Redesigning a minibinder against a Lutibacter hemerythrin domain

A tyrosine sits on one helix of the target, a hemerythrin domain-containing protein from Lutibacter, with leucines beside it and lysines and arginines around the edges. A 69-residue helical minibinder meets this site mainly through its first and fourth helices. Nothing here is measured in the lab: all structures and effects on binding are model predictions.

The target sequence is MGIKRHHSLQEYSKDHYQALSLCLKIQKGFSKGVATERIKKYVDWFYNTHILEHFQLEEKYVFPILGSNHELIIKALDQHKLLLNLFTDTYNIENSLKEIQVQLKSHVRFEERILFNEIQSKANKEELEMIEKFHRVEKFQDNLSDVFWK

The starting binder is MSRFDELSATFLASLERQDDGYGDALDKLLNAIEDEEIRERVKEIAERYIENGNDDDIDELLELLEDYR

The two are predicted to dock like this:
């Protein structure tokens, strides 16, 4: 039986659901033969409106609980760096999109199954309050201008 | 996120962790699904994941819920 996610981290888990949804949309785009630039346009929107802020909030309020020298934090930060390079690649766009699908899914599962369990076991009350306070509670609104994955 | 998306996210996260909030999360999601066939498929796939731990089942659930909403 896994550990129930502490309510202070539940909004981050909801962010992870949207990230998994992005991975599915990319996969469907390629399987349907959708032009790479259509997929990239949606991924750029998702990156600029959700991924970048999600990573920044984790790095500012969540990851520091274990400290920058903790092996799980080093791994998470390396994964963030890899993913940001993939999201911003302008030279090998098709390959970058395919790699995002794989690496983002793996990263989300590492955070949900390993990293967040360790963080919530170590965090004190004040740290959990800061995590909850500074996650923006804005409702995710999908970009439906080109629903290529349907 | 719509209410359906909130319920789906909570359910999938609890399922991935297989934590003790799973039952409540599933019940709330199922109450939001009007289609009997879709409700049964969600339950069936979730039970298969719990039994086997195959992440393809999580991917299948995500696709099913995305197509339904």
């Amino acid at each position: 039986m896994g550990i129930k996610r502490h309510h202070s981290l539940q909004e981050y888990s909801k962010d992870h659901y949207q990230a998994l949804s992005l991975c599915l949309k990319i996969q469907k785009g390629f399987s349907k033969g959708v032009a790479t630039e259509r997929i990239k346009k949606y991924v750029d929107w998702f990156y600029n409106t959700h991924i970048l802020e999600h990573f920044q909030l984790e790095e500012k309020y969540v990851f520091p609980i274990l400290g920058s020298n903790h092996e799980l934090i080093i791994k998470a930060l390396d994964q963030h760096k890899l993913l940001l390079n993939l999201f911003t690649d302008t030279y090998n766009i098709e390959n970058s999109l395919k790699e995002i699908q794989v690496q983002l899914k793996s990263h989300v599962r590492f955070e949900e199954r390993i990293l967040f369990n360790e963080i919530q076991s170590k965090a004190n009350k004040e740290e959990l309050e800061m995590i909850e306070k500074f996650h923006r509670v804005e409702k995710f609104q999908d970009n439906l201008s080109d629903v290529f994955w349907k | 996120m719509s209410r359906f998306d909130e319920l789906s996210a909570t359910f999938l996260a609890s399922l991935e962790r297989q934590d003790d909030g799973y039952g409540d999360a599933l019940d709330k999601l199922l109450n939001a699904i009007e289609d009997e066939e879709i409700r049964e498929r969600v339950k069936e796939i979730a039970e298969r994941y719990i039994e086997n731990g195959n992440d393809d089942d999580i991917d299948e659930l995500l696709e099913l819920l995305e197509d339904y909403r």

The tyrosine is the target's Y17. Each round edits the binder and compares the result with the current lead, initially the starting design.

The predicted binding outcome for R17F is a loss. In the first helix, the binder's R17 forms a salt bridge with the target's E112 and hydrogen bonds with the backbone at G2 and I3, though it lies near the like-charged R5. Phenylalanine still rests against R5 and E112 but makes none of those bonds, suggesting that this spot needs polar chemistry.

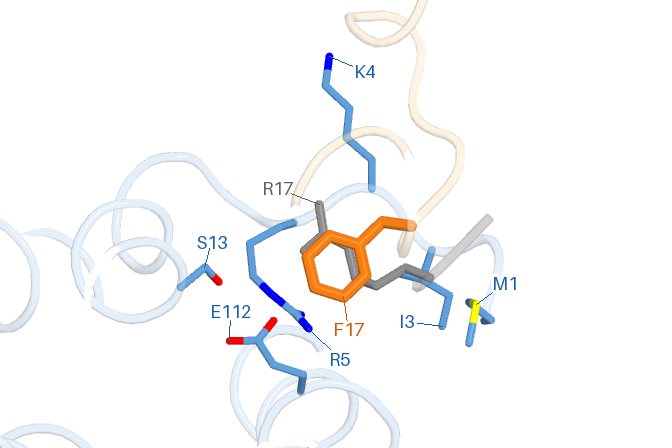
R17F near the target's I3, R5 and E112, with the old side chain gray, the new one orange and target residues blue. In every panel, a dashed line is a polar contact in that particular model; the text goes by what most predictions agree on, which may be fewer bonds.

For binding to the target, R69F is predicted to be roughly neutral. The binder's terminal arginine sits near the target's K25, another positive charge. Phenylalanine removes that pairing but finds no lasting contact, so the position probably contributes little.

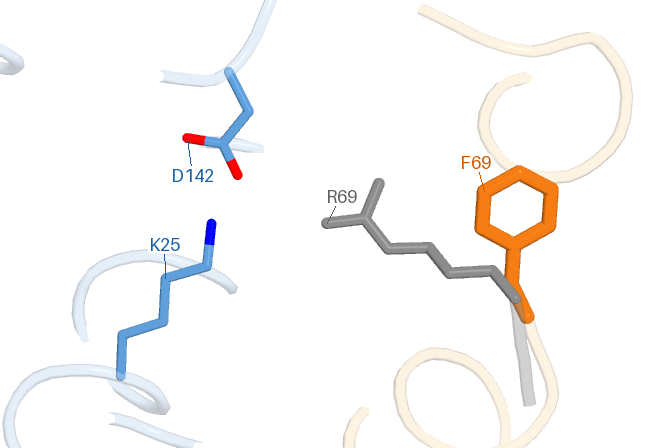
R69F with the target's K25 and D142.

The S8F mutation is expected to compromise affinity. Serine and phenylalanine both lie against the target's Y17 from the first helix, but the binder's A9 now loses the target's K14, and its E63 loses L24. The larger ring may shift how the binder sits.

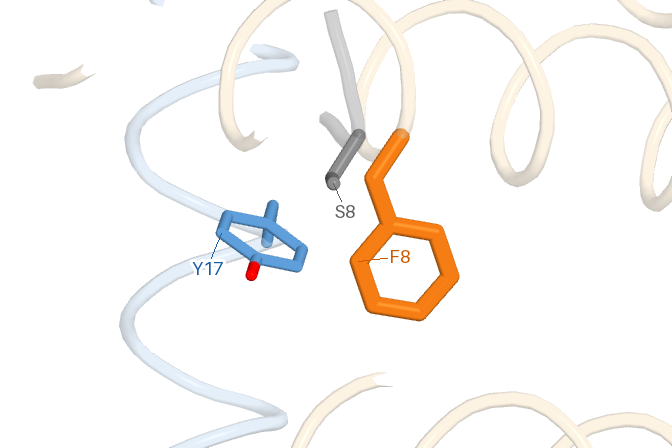
S8F beside the target's Y17.

Scoring E16D suggests essentially unchanged binding. The binder's E16, in the first helix, forms a salt bridge with the target's R109. Aspartate keeps it and also pairs with R113, so a shorter acid appears to serve as well. The lead retains glutamate.

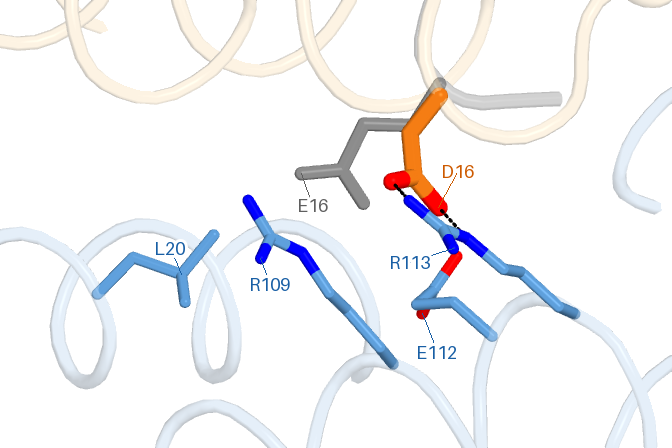
E16D with the target's L20, R109, E112 and R113.

The computed outcome for L62T is a large loss. From the fourth helix, the binder's L62 nestles against the target's Y17, L20 and L24, whereas threonine only grazes L24. A short, partly polar side chain probably leaves this hydrophobic patch poorly covered.

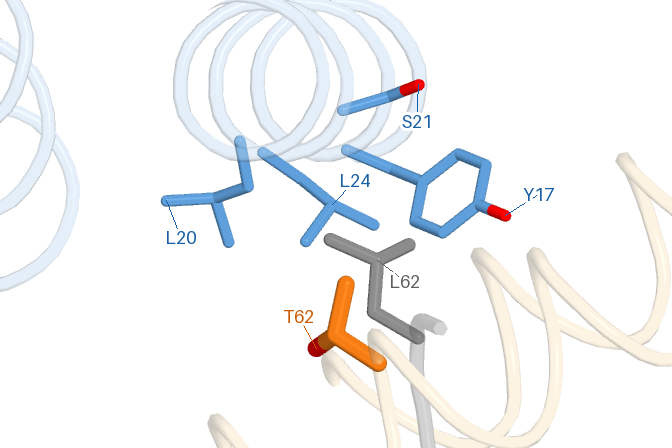
L62T facing the target's Y17, L20, S21 and L24.

For predicted binding, E16R is strongly detrimental. Arginine touches the target's L20 but gives up the salt bridge to R109, and the binder's D59 loses its own bridge to that residue. A positive charge among the target's arginines is a likely source of repulsion.

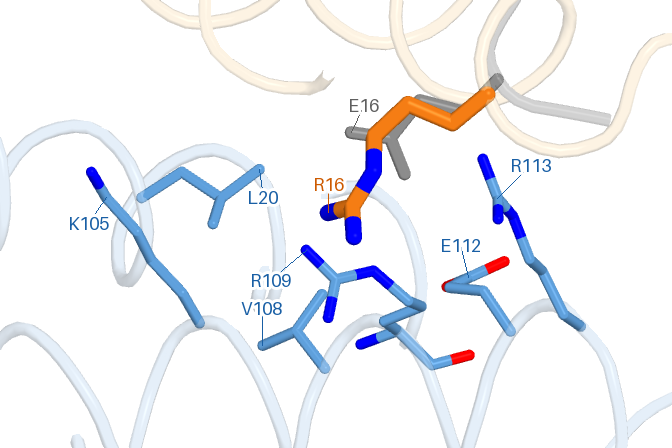
E16R with the target's L20, K105, R109 and R113.

The L62A mutation compromises modelled affinity. Like threonine, alanine merely brushes the target's L24 and loses Y17 and L20, again suggesting that leucine's bulk matters. The penalty is smaller than threonine's, perhaps because the binder's E16 and D59 pick up contacts.

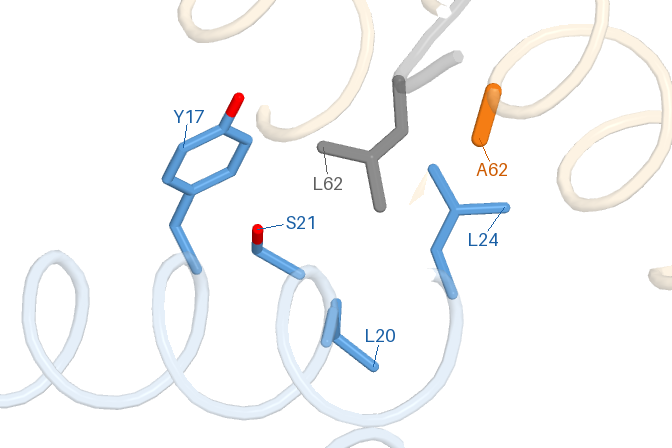
L62A facing the target's Y17, L20, S21 and L24.

Scoring R17Q suggests better binding. Glutamine gives up arginine's salt bridge and backbone bonds, but stays against the target's R5 and hydrogen bonds with S13 and E112. It plausibly relieves repulsion from R5 while keeping the polar character that phenylalanine lacks. This design becomes the current lead.

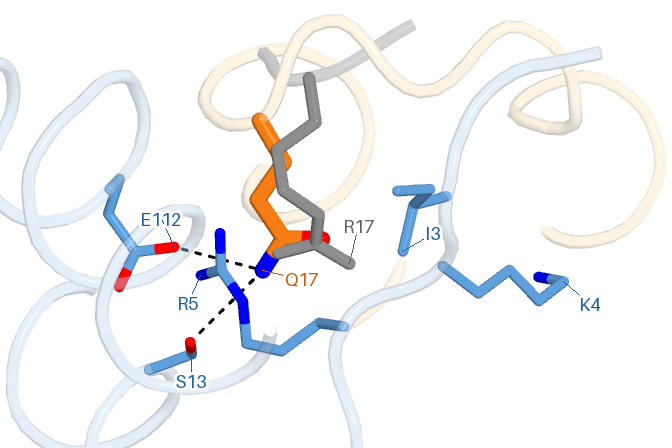
R17Q with the target's R5, S13 and E112.

The modelled binding outcome for M1D is a loss. In the current lead, the binder's first residue only skims the target's Q18, K139 and F140, and aspartate holds no contact at all. With so little lost, and some contacts gained elsewhere, the interface does not explain this result.

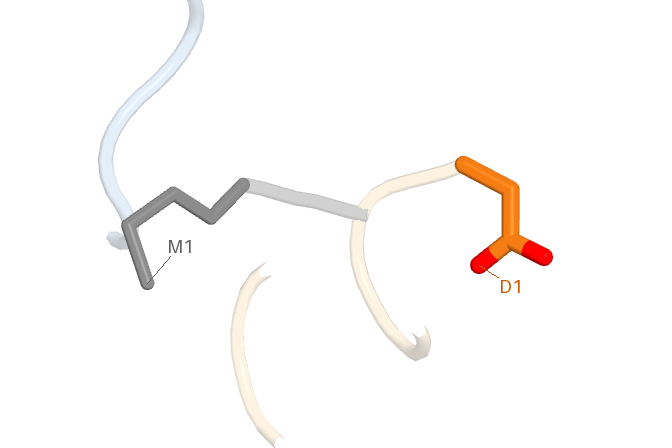
M1D, with the old binder laid onto the new pose and no target residue near enough to draw.

For binding to the target, A9Y is predicted to be beneficial. Alanine, in the first helix, touches only the target's Y17. Tyrosine keeps that contact, spreads over S13 and K14, and hydrogen bonds with Q10, so broader coverage may account for the gain. The current lead now carries R17Q+A9Y.

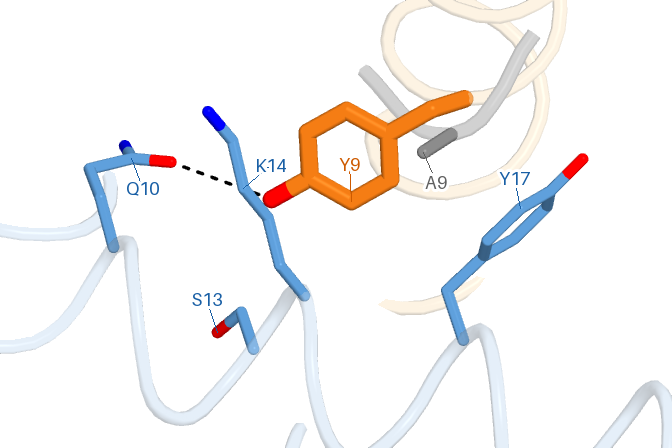
A9Y against the target's Q10, S13, K14 and Y17.

The E16K mutation severely compromises predicted affinity. By now the binder's E16 bridges to the target's R109 and R113 and lies against L20. Lysine abandons all of this, leaving a backbone hydrogen bond to G2, and the binder's Q17 loses its hold on R5 and E112. As with arginine, charge reversal is the likely cause.

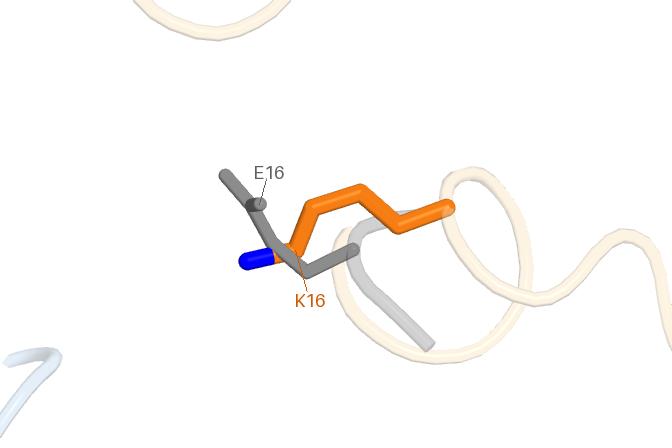
E16K, with the old binder laid onto the new pose and no target residue near enough to draw.

Scoring Q17A suggests poorer binding. Alanine loses glutamine's contact with the target's R5 and its hydrogen bond to E112, barely reaching K4. It is uncharged too, so glutamine's advantage seems to involve its own interactions as well as the removal of a positive charge.

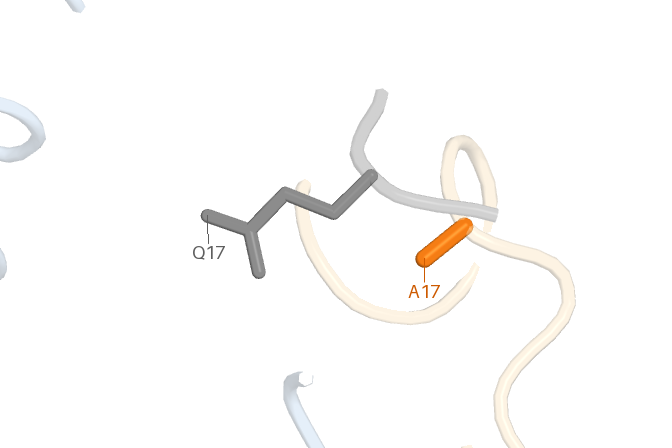
Q17A, with the old binder laid onto the new pose and no target residue near enough to draw.

The predicted outcome for E16Y is a large loss. Tyrosine lies against the target's L20 and E112 and preserves a backbone hydrogen bond with R113, but the salt bridges disappear. Since tyrosine is neutral, avoiding repulsion appears insufficient here: the negative charge itself seems to count.

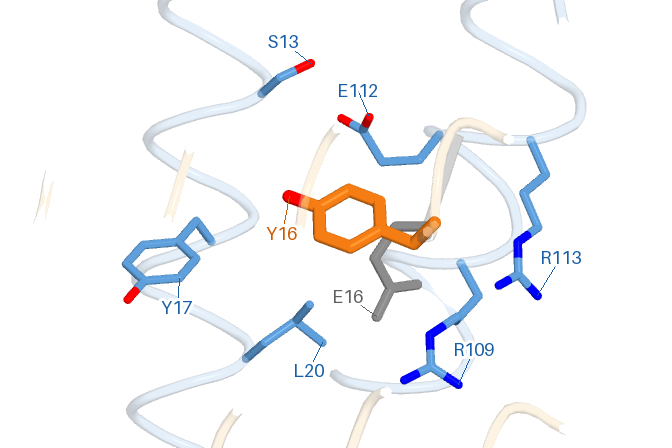
E16Y among the target's L20, R109, E112 and R113.

For modelled binding, D67F is highly detrimental. The binder's D67, in the fourth helix, forms a salt bridge with the target's K28. Phenylalanine touches that lysine but cannot balance its charge. The binder's Y9 and E16 also lose contacts, so the damage may extend beyond the missing bridge.

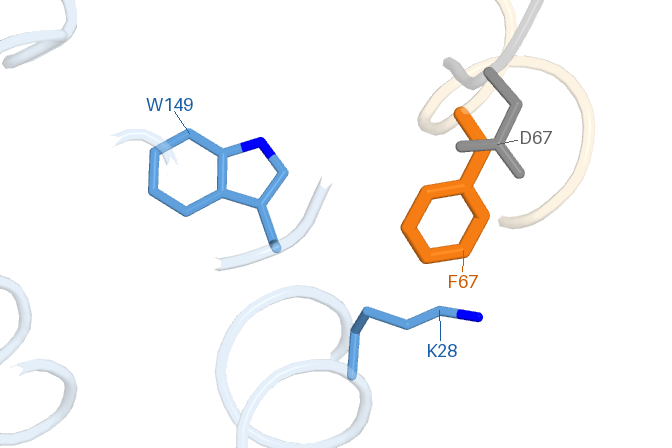
D67F with the target's K28 and W149.

The E16F mutation is expected to compromise affinity badly. The ring settles against the target's Y17, R109, E112 and R113, yet cannot reproduce glutamate's salt bridges. As with tyrosine, extensive packing apparently fails to replace an acid.

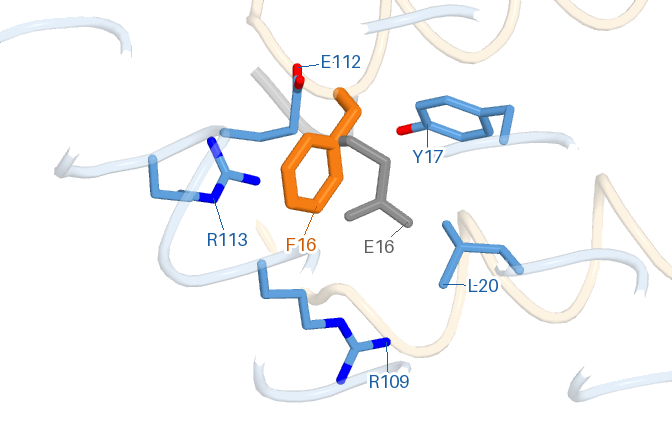
E16F among the target's Y17, R109, E112 and R113.

Scoring D59N suggests much poorer binding. From the fourth helix, the binder's D59 forms salt bridges with the target's K105 and R109, while asparagine manages only a hydrogen bond to R109. The side chains are nearly identical in shape, which points to charge as the important property.

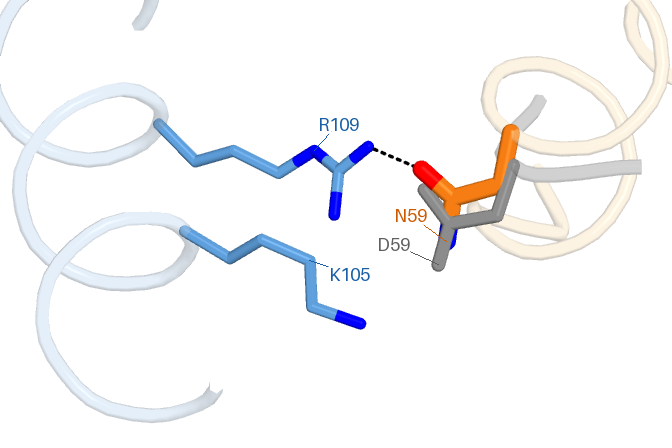
D59N with the target's K105 and R109.

The computed binding outcome for A13M is a gain. The binder's A13, in the first helix, has no consistent contact, while methionine reaches the target's Y17 and E112. Its long, flexible, nonpolar side chain probably fills unused space without disturbing its neighbours. The edit joins the current lead.

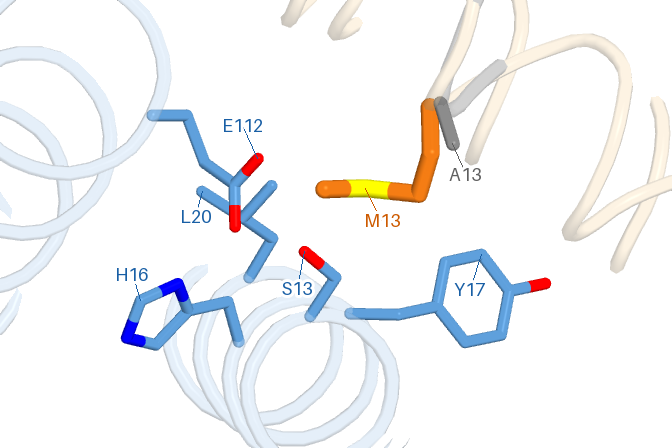
A13M with the target's H16, Y17, L20 and E112.

For binding to the target, Y9A is predicted to be about neutral. Returning to alanine gives up the target's Q10, S13 and K14 but keeps Y17. Meanwhile the binder's E6 bridges to K14 and its M13 reaches H16, which may compensate. Tyrosine stays in the lead, though its earlier advantage may depend on its surroundings.

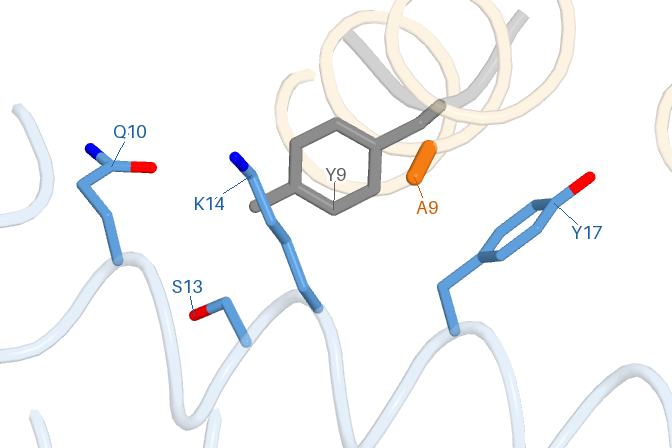
Y9A against the target's Q10, S13, K14 and Y17.

The best design overall is R17Q+A9Y+A13M, predicted to bind far better than the start, with a confidently modelled interface.

Its sequence is MSRFDELSYTFLMSLEQQDDGYGDALDKLLNAIEDEEIRERVKEIAERYIENGNDDDIDELLELLEDYR

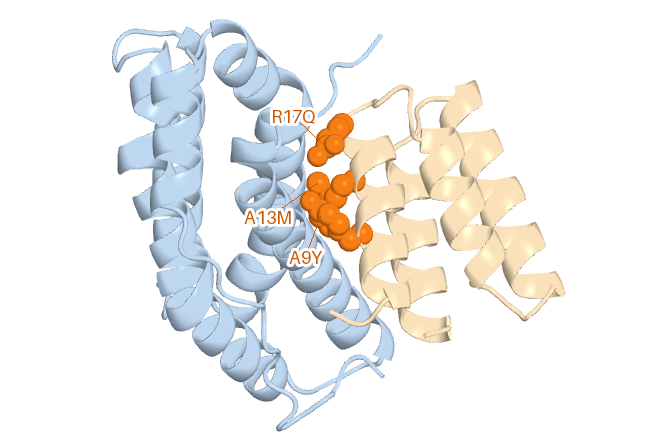
The final complex, with the target pale blue, the binder pale orange and side chains that differ from the start as orange spheres.

Against this target, the predictions favor a hydrophobic centre bordered by acids. Leucine at binder position 62 covers the target's Y17, L20 and L24, and methionine at 13 adds packing against Y17. Tyrosine at 9 extends that coverage, but appears dispensable once the methionine is present. Position 17 does best with glutamine, neutral and able to hydrogen bond between the target's R5 and E112.

The predictions also favor negative charge at binder position 16, where glutamate or aspartate faces the target's R109 and R113, at 59 opposite K105 and R109, and at 67 opposite K28. The binder's D55 and E63 form salt bridges too, but are untested. The changes to avoid are basic or aromatic residues at 16, loss of the acid at 59 or 67, small side chains at 62, alanine or phenylalanine at 17, phenylalanine at 8 and, for unclear reasons, aspartate at 1.